Q: The target is a DUF3969 family protein: MKMICVPLTLEAMRLLDINDCPDSLLETIHLTDEDYKKLLISGAVETINNTLGKIIDDYEDESINTNEDLIKALAIFKDHLTPENSSIMKKLIHLNTIAIKNHTGLFFFF

The starting design is a 73-residue minibinder: SQKGRLLTEEEAEKLKKQLLNALPEYKDEIKEIIAKAPIRFSEYQKISLVLRLSSQEQKEEFKKELIERYLNN

Predicted complex (target, then binder):
């Protein structure tokens, strides 16, 4: 099972770091196998890994949690958006925007 | 990847309690894994989130994944 979440406040992000974040303070999406496949085929994950020095991959957990990196990731997700992947990519763009607004991060539990 | 730290003893006990409550039929296997396996904090985070935020169908799939990954020797 694969999940991406965004803490809705800086305190929520601190609580997540100690595994004590309430459900109401996280925005979360669950990825189906189809969603994950479309995300990988888009090339967005590979581009983020190469550009930001991340390791977003199967059975890996990673985060994007600086303002600079979140802005770069948002541009990458938008650049890789297609009609075929729009359902998952628009959700990621939405989460990325929330993370920027709230000064938190994208957390990948893959 | 960013290196995940390993669980403290207190965190390992909390995870064990969560898993025993969710998978009571695998009580002995859960105790063995918690006692022997080095579990990363990020895995503890993922398990906690899945048990709290997932539908019943998603939880049942995840239980099978846990059994396959950690309980099949």
């Amino acid at each position: 099972m694969k999940m991406i979440c965004v803490p809705l406040t800086l305190e929520a992000m601190r609580l997540l770091d100690i595994n004590d974040c309430p459900d109401s303070l996280l925005e979360t999406i669950h990825l189906t196998d189809e969603d994950y496949k479309k995300l990988l085929i888009s090339g967005a994950v590979e581009t983020i890994n190469n550009t930001l020095g991340k390791i977003i991959d199967d059975y890996e957990d990673e985060s994007i949690n600086t303002n600079e990196d979140l802005i770069k990731a948002l541009a990458i997700f938008k650049d890789h958006l297609t009609p075929e992947n729009s359902s998952i990519m628009k959700k990621l763009i939405h989460l990325n925007t929330i993370a920027i607004k709230n000064h938190t991060g994208l957390f990948f539990f893959f | 990847s960013q290196k995940g730290r390993l669980l403290t003893e207190e965190e390992a006990e909390k995870l064990k309690k969560q898993l025993l409550n969710a998978l009571p039929e695998y009580k002995d296997e859960i105790k063995e894994i918690i006692a022997k396996a080095p579990i990363r904090f990020s895995e503890y985070q993922k398990i906690s989130l899945v048990l709290r935020l997932s539908s019943q169908e998603q939880k049942e799939e995840f239980k099978k994944e846990l059994i396959e990954r950690y309980l099949n020797n």

How does it sit?

A: Mainly along its third helix. Binder Phe41, Leu49 and Leu53 provide nonpolar contacts, while Arg40 and Arg52 form salt bridges with target Glu60 and Asp23. All structures and binding outcomes here are computed, not measured.

Q: Call the best design so far the template. Binder Leu53 touches target Asp23 and Thr28. Does threonine in its place weaken or strengthen binding?

A: Neither; predicted binding is about steady, and the template stays. Threonine loses Thr28 but hydrogen-bonds to target His30, perhaps an even trade.

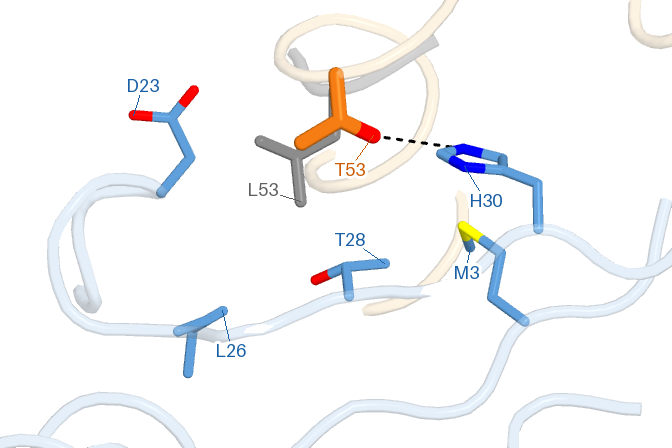
Threonine (orange) in place of Leu53 (gray), with target Asp23, Thr28 and His30 (blue). The close-ups each come from a single predicted structure, whose polar contacts are dashed; a bond that most other predictions lack is treated as absent in the text.

Q: Phe41 lies against target Asp17, Ile18 and Asn19, and Gln58 against Met1 and His30. Is valine in place of Phe41, with threonine in place of Gln58, harmful or helpful?

A: Harmful, the prediction suggests. The variant cannot be placed reliably, so contacts offer no explanation.

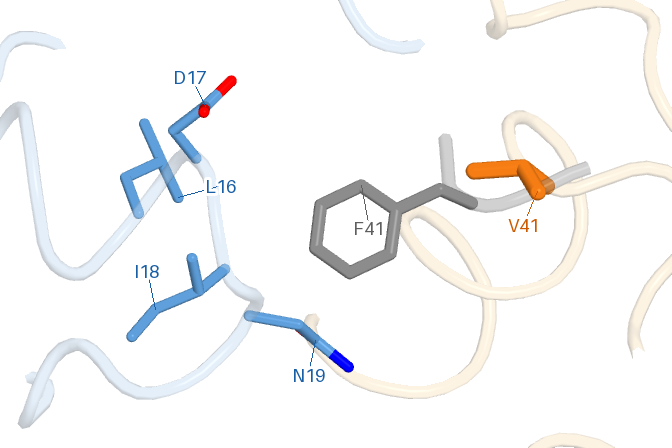
Valine in place of Phe41, with target Asp17, Ile18 and Asn19.

Q: Leu49 touches target Met3 and Phe109. Could glutamate there, with tryptophan in place of Phe41 and methionine in place of Leu53, cost some grip?

A: Yes, the modelled grip loosens. The pose is uncertain, though a charge facing that nonpolar patch may contribute.

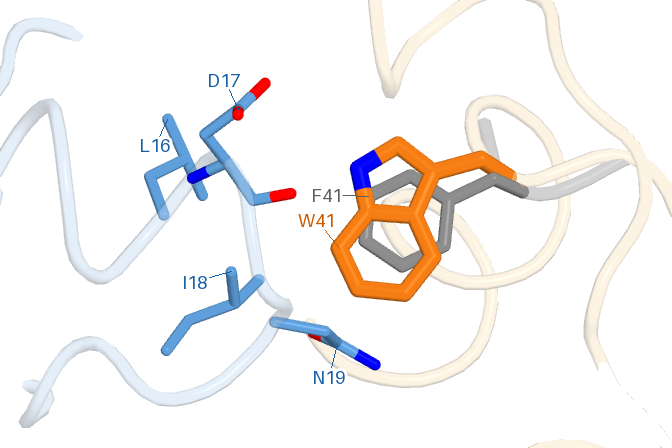
Tryptophan in place of Phe41, overlaid on the earlier pose, with target Asp17, Ile18 and Asn19.

Q: Gln2 has no stable partner, Glu43 sits near target Asp61, and Arg69 grazes target Tyr59. With asparagine, arginine and tyrosine in their respective places, is it gain, loss or neutral?

A: A predicted gain, and this becomes the template. Asn2 bonds to target Asp17's backbone, Arg43 salt-bridges to Asp61, and both Arg43 and Tyr69 rest against Tyr59. Turning repulsion into attraction plausibly helps, but this variant isolates no substitution.

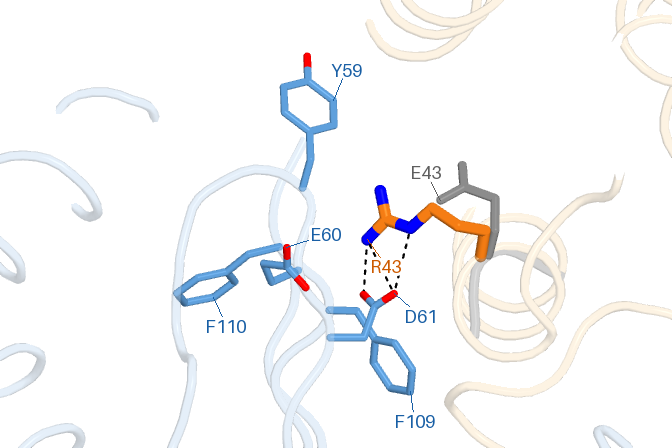
Arginine in place of Glu43, with target Tyr59 and Asp61.

Q: Binder Phe62 touches target Met1. How does alanine there, with phenylalanine in place of Asn2, compare with the template?

A: It probably underperforms. Phe2 leaves target Asp17 for Asp61, Glu62, Phe107 and Phe109. Ala62 hardly reaches Met1, and binder Val50 and Gln58 lose it, suggesting that edge loosens.

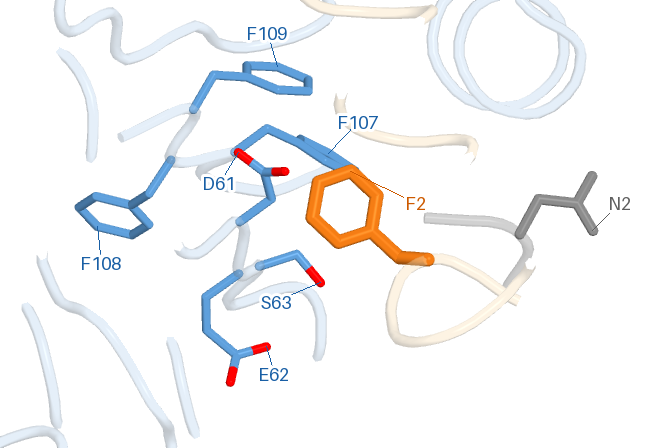
Phenylalanine in place of Asn2, the old binder overlaid on the new pose, with target Asp61, Glu62, Phe107 and Phe109.

Q: Does tryptophan in place of Leu53, with methionine in place of Gln58, weaken or strengthen binding around target Thr28 and His30?

A: It greatly weakens predicted binding. No dependable pose emerges, so crowding by tryptophan is only a guess.

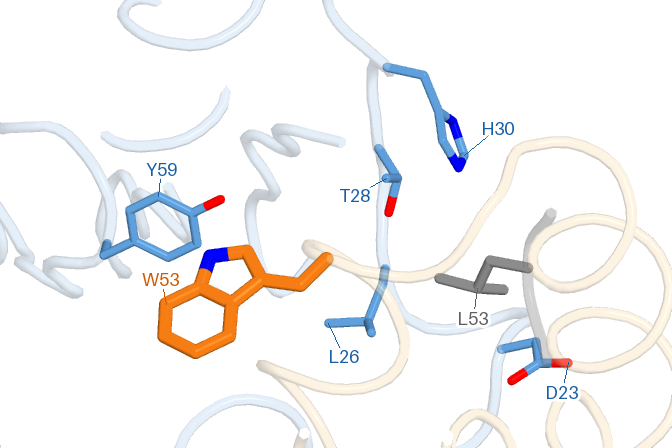
Tryptophan in place of Leu53, overlaid on the earlier pose, with target Asp23, Thr28 and His30.

Q: Arg52 holds target Asp23 and Cys21's backbone. Is valine in place of both Arg52 and Phe41, with phenylalanine in place of Leu53, harmful or helpful?

A: Very harmful, by the prediction. The placement is unclear, but valine cannot supply arginine's salt bridge, which may matter.

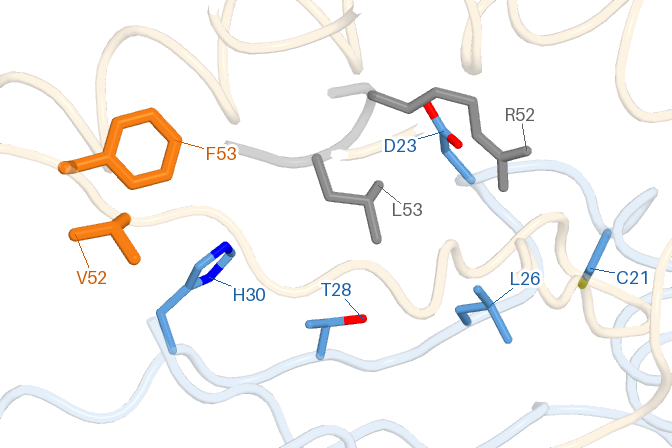
Phenylalanine in place of Leu53 and valine in place of Arg52, overlaid on the earlier pose, with target Cys21, Asp23 and Thr28.

Q: Gln45 hydrogen-bonds to target Leu16's backbone and touches Asn19 and Phe109. Could isoleucine in its place cost some grip?

A: No, the predicted grip tightens greatly, making this the template. Ile45 nestles among target Leu16, Asp17, Asn19 and Phe109. Nonpolar packing beside leucine and phenylalanine seems worth more than the hydrogen bond.

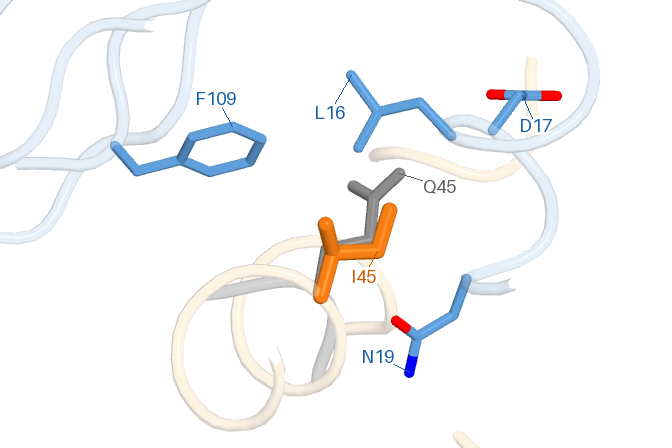
Isoleucine in place of Gln45, with target Leu16, Asp17, Asn19 and Phe109.

Q: Ser42 hydrogen-bonds to target Asp61. Is aspartate in its place a gain, a loss or neutral?

A: A computed loss. The bond disappears and two negative charges sit together, probably repelling.

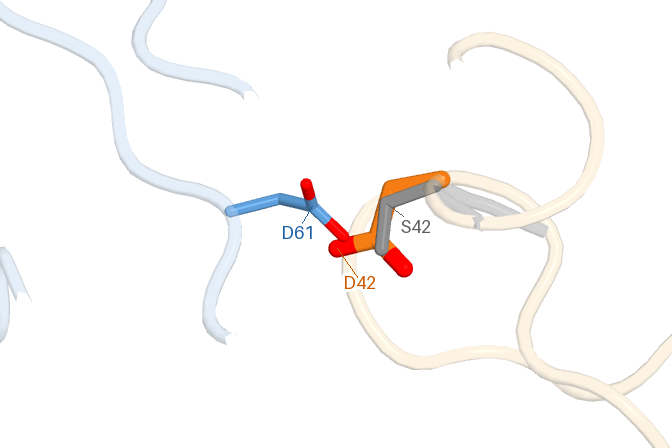
Aspartate in place of Ser42, with target Asp61.

Q: Tyr69 leans on target Tyr59. How does asparagine in its place compare?

A: It probably matches the template, which keeps tyrosine. Asn69 still touches Tyr59 and adds a hydrogen bond, so the ring seems dispensable.

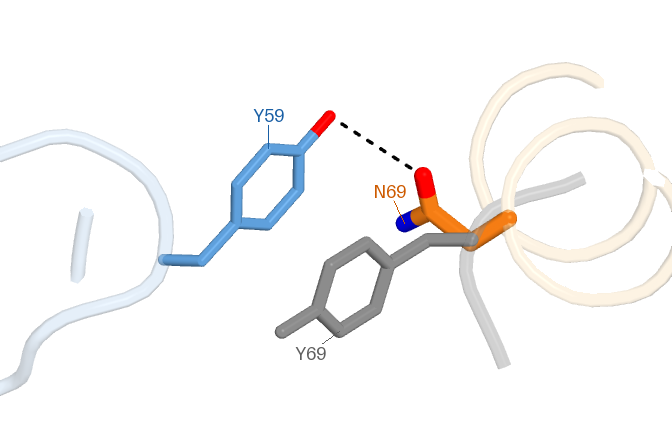
Asparagine in place of Tyr69, with target Tyr59.

Q: Arg40 holds target Glu60 and Tyr59's backbone. Does tryptophan there, with phenylalanine in place of Leu49, weaken or strengthen binding?

A: Modelled binding weakens sharply. Phe49 adds target Leu16 and Leu26, but Trp40 finds no lasting partner, and binder Asn2 and Arg52 lose hydrogen bonds. Lost polar contacts, added bulk or both could be responsible.

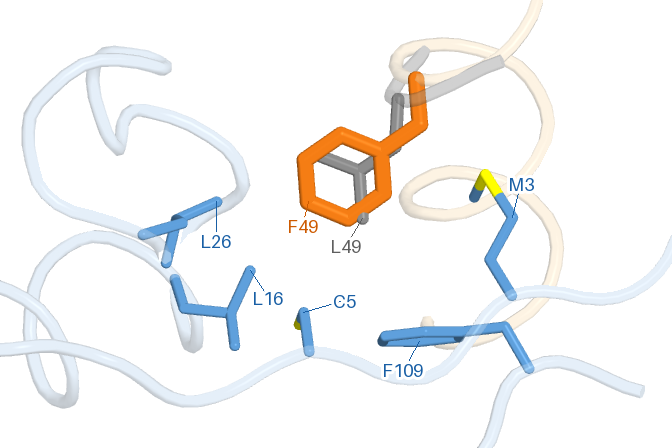
Phenylalanine in place of Leu49, with target Met3, Leu16, Leu26 and Phe109.

Q: Arg43 engages target Tyr59 and Asp61. Is restoring glutamate in its place harmful or helpful?

A: It is predicted to be very harmful. Glu43 loses Tyr59 and only brushes Asp61. This lone substitution suggests that arginine's charge and reach matter beside that acid.

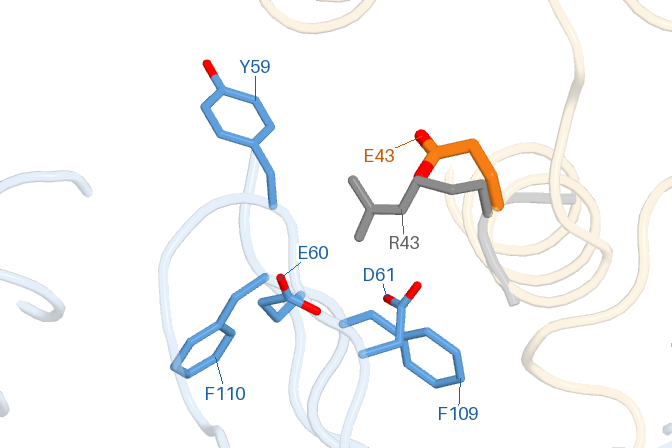
Glutamate in place of Arg43, with target Tyr59, Glu60 and Asp61.

Q: Ser42 and Arg43 share target Asp61. Could arginine in place of Ser42, leucine in place of Arg43 and tyrosine in place of Leu53 cost some grip?

A: Yes, the expected grip loosens greatly. Tyr53 bonds to target Asp23's backbone, but Leu43 disengages and Arg42 touches Asp61 without a salt bridge. A neighbouring arginine apparently cannot stand in, though the effects are not separated.

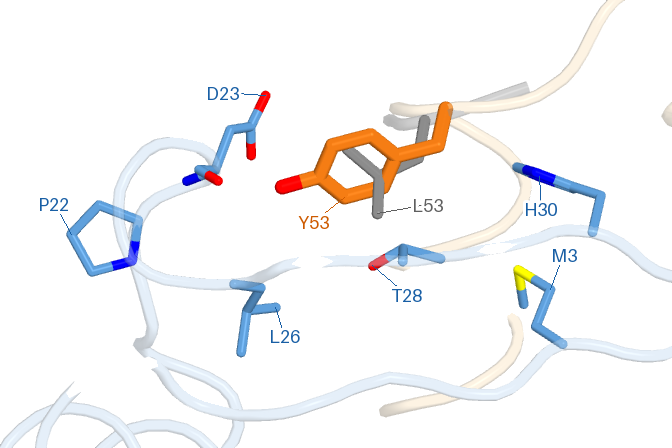
Tyrosine in place of Leu53, with target Asp23, Thr28 and His30.

Q: Binder Asn21 makes no consistent target contact. Is glutamate there, with glycine in place of Ser42, a gain, a loss or neutral?

A: A predicted gain, and both enter the template. Glu21 stays unengaged and Gly42 only skims the target. Arg43's backbone now bonds to target Asp61, while Arg40 loses its salt bridge. Glycine may permit a closer approach, though Glu21 could also contribute.

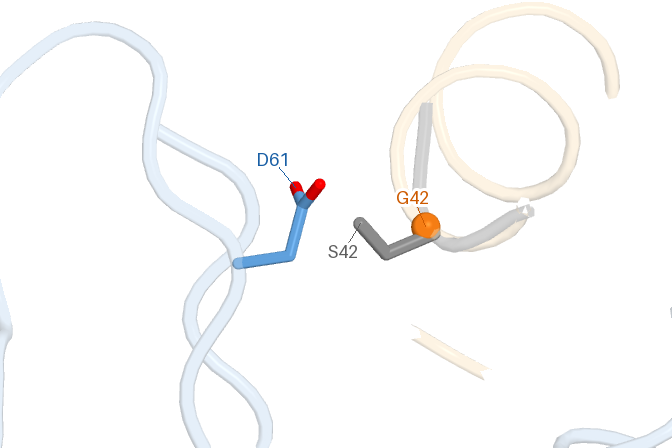
Glycine in place of Ser42, with target Asp61.

Q: Leu53 now touches target Met3 too. How does threonine there, with glutamate in place of Gln58, compare?

A: It probably underperforms the template. Glu58 adds a hydrogen bond to target His30, but Thr53 keeps only Asp23. Threonine is tolerated in the starting design, so glutamate or the changed surroundings may explain this.

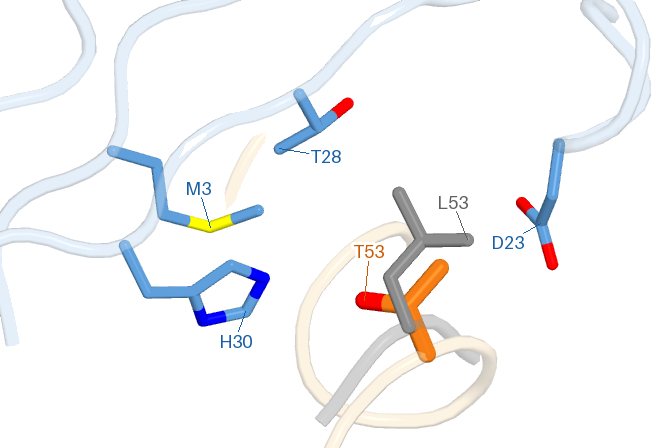
Threonine in place of Leu53, with target Met3, Asp23, Thr28 and His30.

Q: Does lysine in place of Arg52, the partner of target Cys21 and Asp23, weaken or strengthen binding?

A: It weakens predicted binding. Lysine keeps the bond to Cys21 but loses Asp23. Arginine's broad, forked tip probably serves both at once.

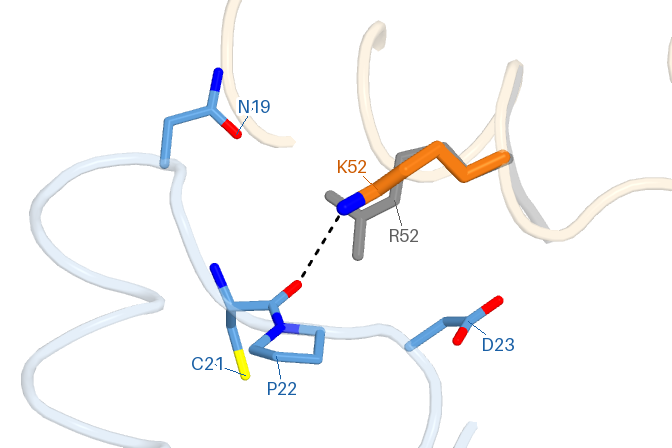
Lysine in place of Arg52, with target Cys21 and Asp23.

Q: Binder Pro38 and Lys63 lack regular target contacts. Is aspartate in place of Pro38, with glutamate in place of Gln58 and isoleucine in place of Lys63, harmful or helpful?

A: Very harmful, as computed. Without a trustworthy pose, the cause remains open.

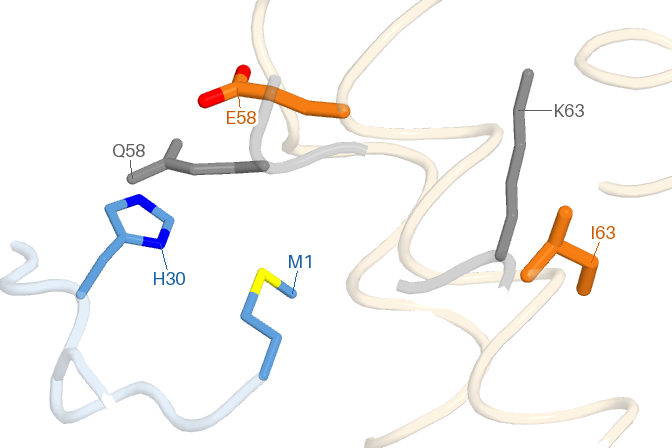
Glutamate in place of Gln58 and isoleucine in place of Lys63, with target Met1 and His30.

Q: Arg43 and Tyr69 share target Tyr59. Could glutamate in place of Arg43, with arginine in place of Tyr69, cost some grip?

A: Yes, the modelled grip loosens. Arg69 keeps Tyr59, but Glu43 disengages and binder Asn2 loses target Asp17. The missing salt bridge to Asp61 is again a likely cause.

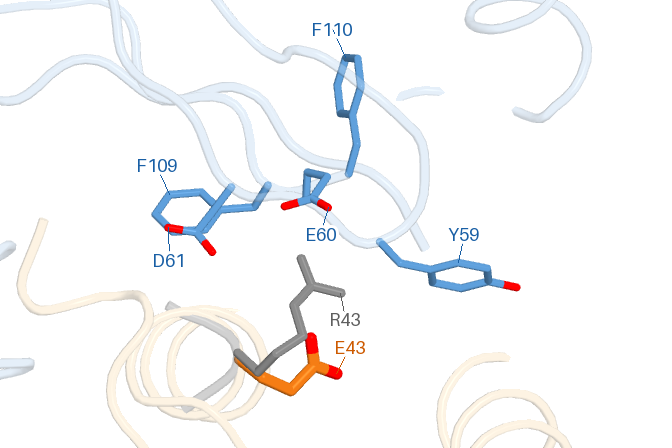
Glutamate in place of Arg43, with target Tyr59 and Asp61.

Q: Which design comes out best?

A: The last template, carrying Asn2, Glu21, Gly42, Arg43, Ile45 and Tyr69, is predicted to bind far better than the start: SNKGRLLTEEEAEKLKKQLLEALPEYKDEIKEIIAKAPIRFGRYIKISLVLRLSSQEQKEEFKKELIEYYLNN

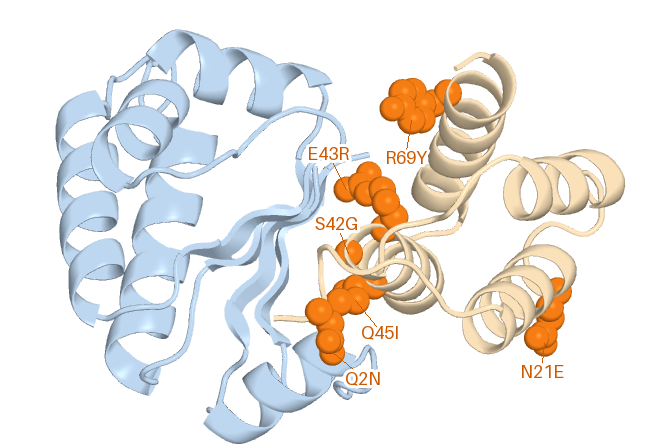
The final complex, target pale blue and binder pale orange, with side chains that differ from the start as orange spheres.

Q: What does this target want from a binder?

A: The predictions favor a nonpolar centre flanked by arginines. Single substitutions support Ile45 against target Leu16 and Phe109, Arg43 beside target Asp61, and Arg52 spanning target Cys21 and Asp23. Combined substitutions suggest, less firmly, keeping binder Asn2, Phe41, Leu49 and Gln58, with little bulk at 42. Position 69 accepts tyrosine or asparagine. The predictions disfavor acids at 42 or 43 and lysine at 52. Aromatics at 53 also look risky, though they appear only alongside other substitutions.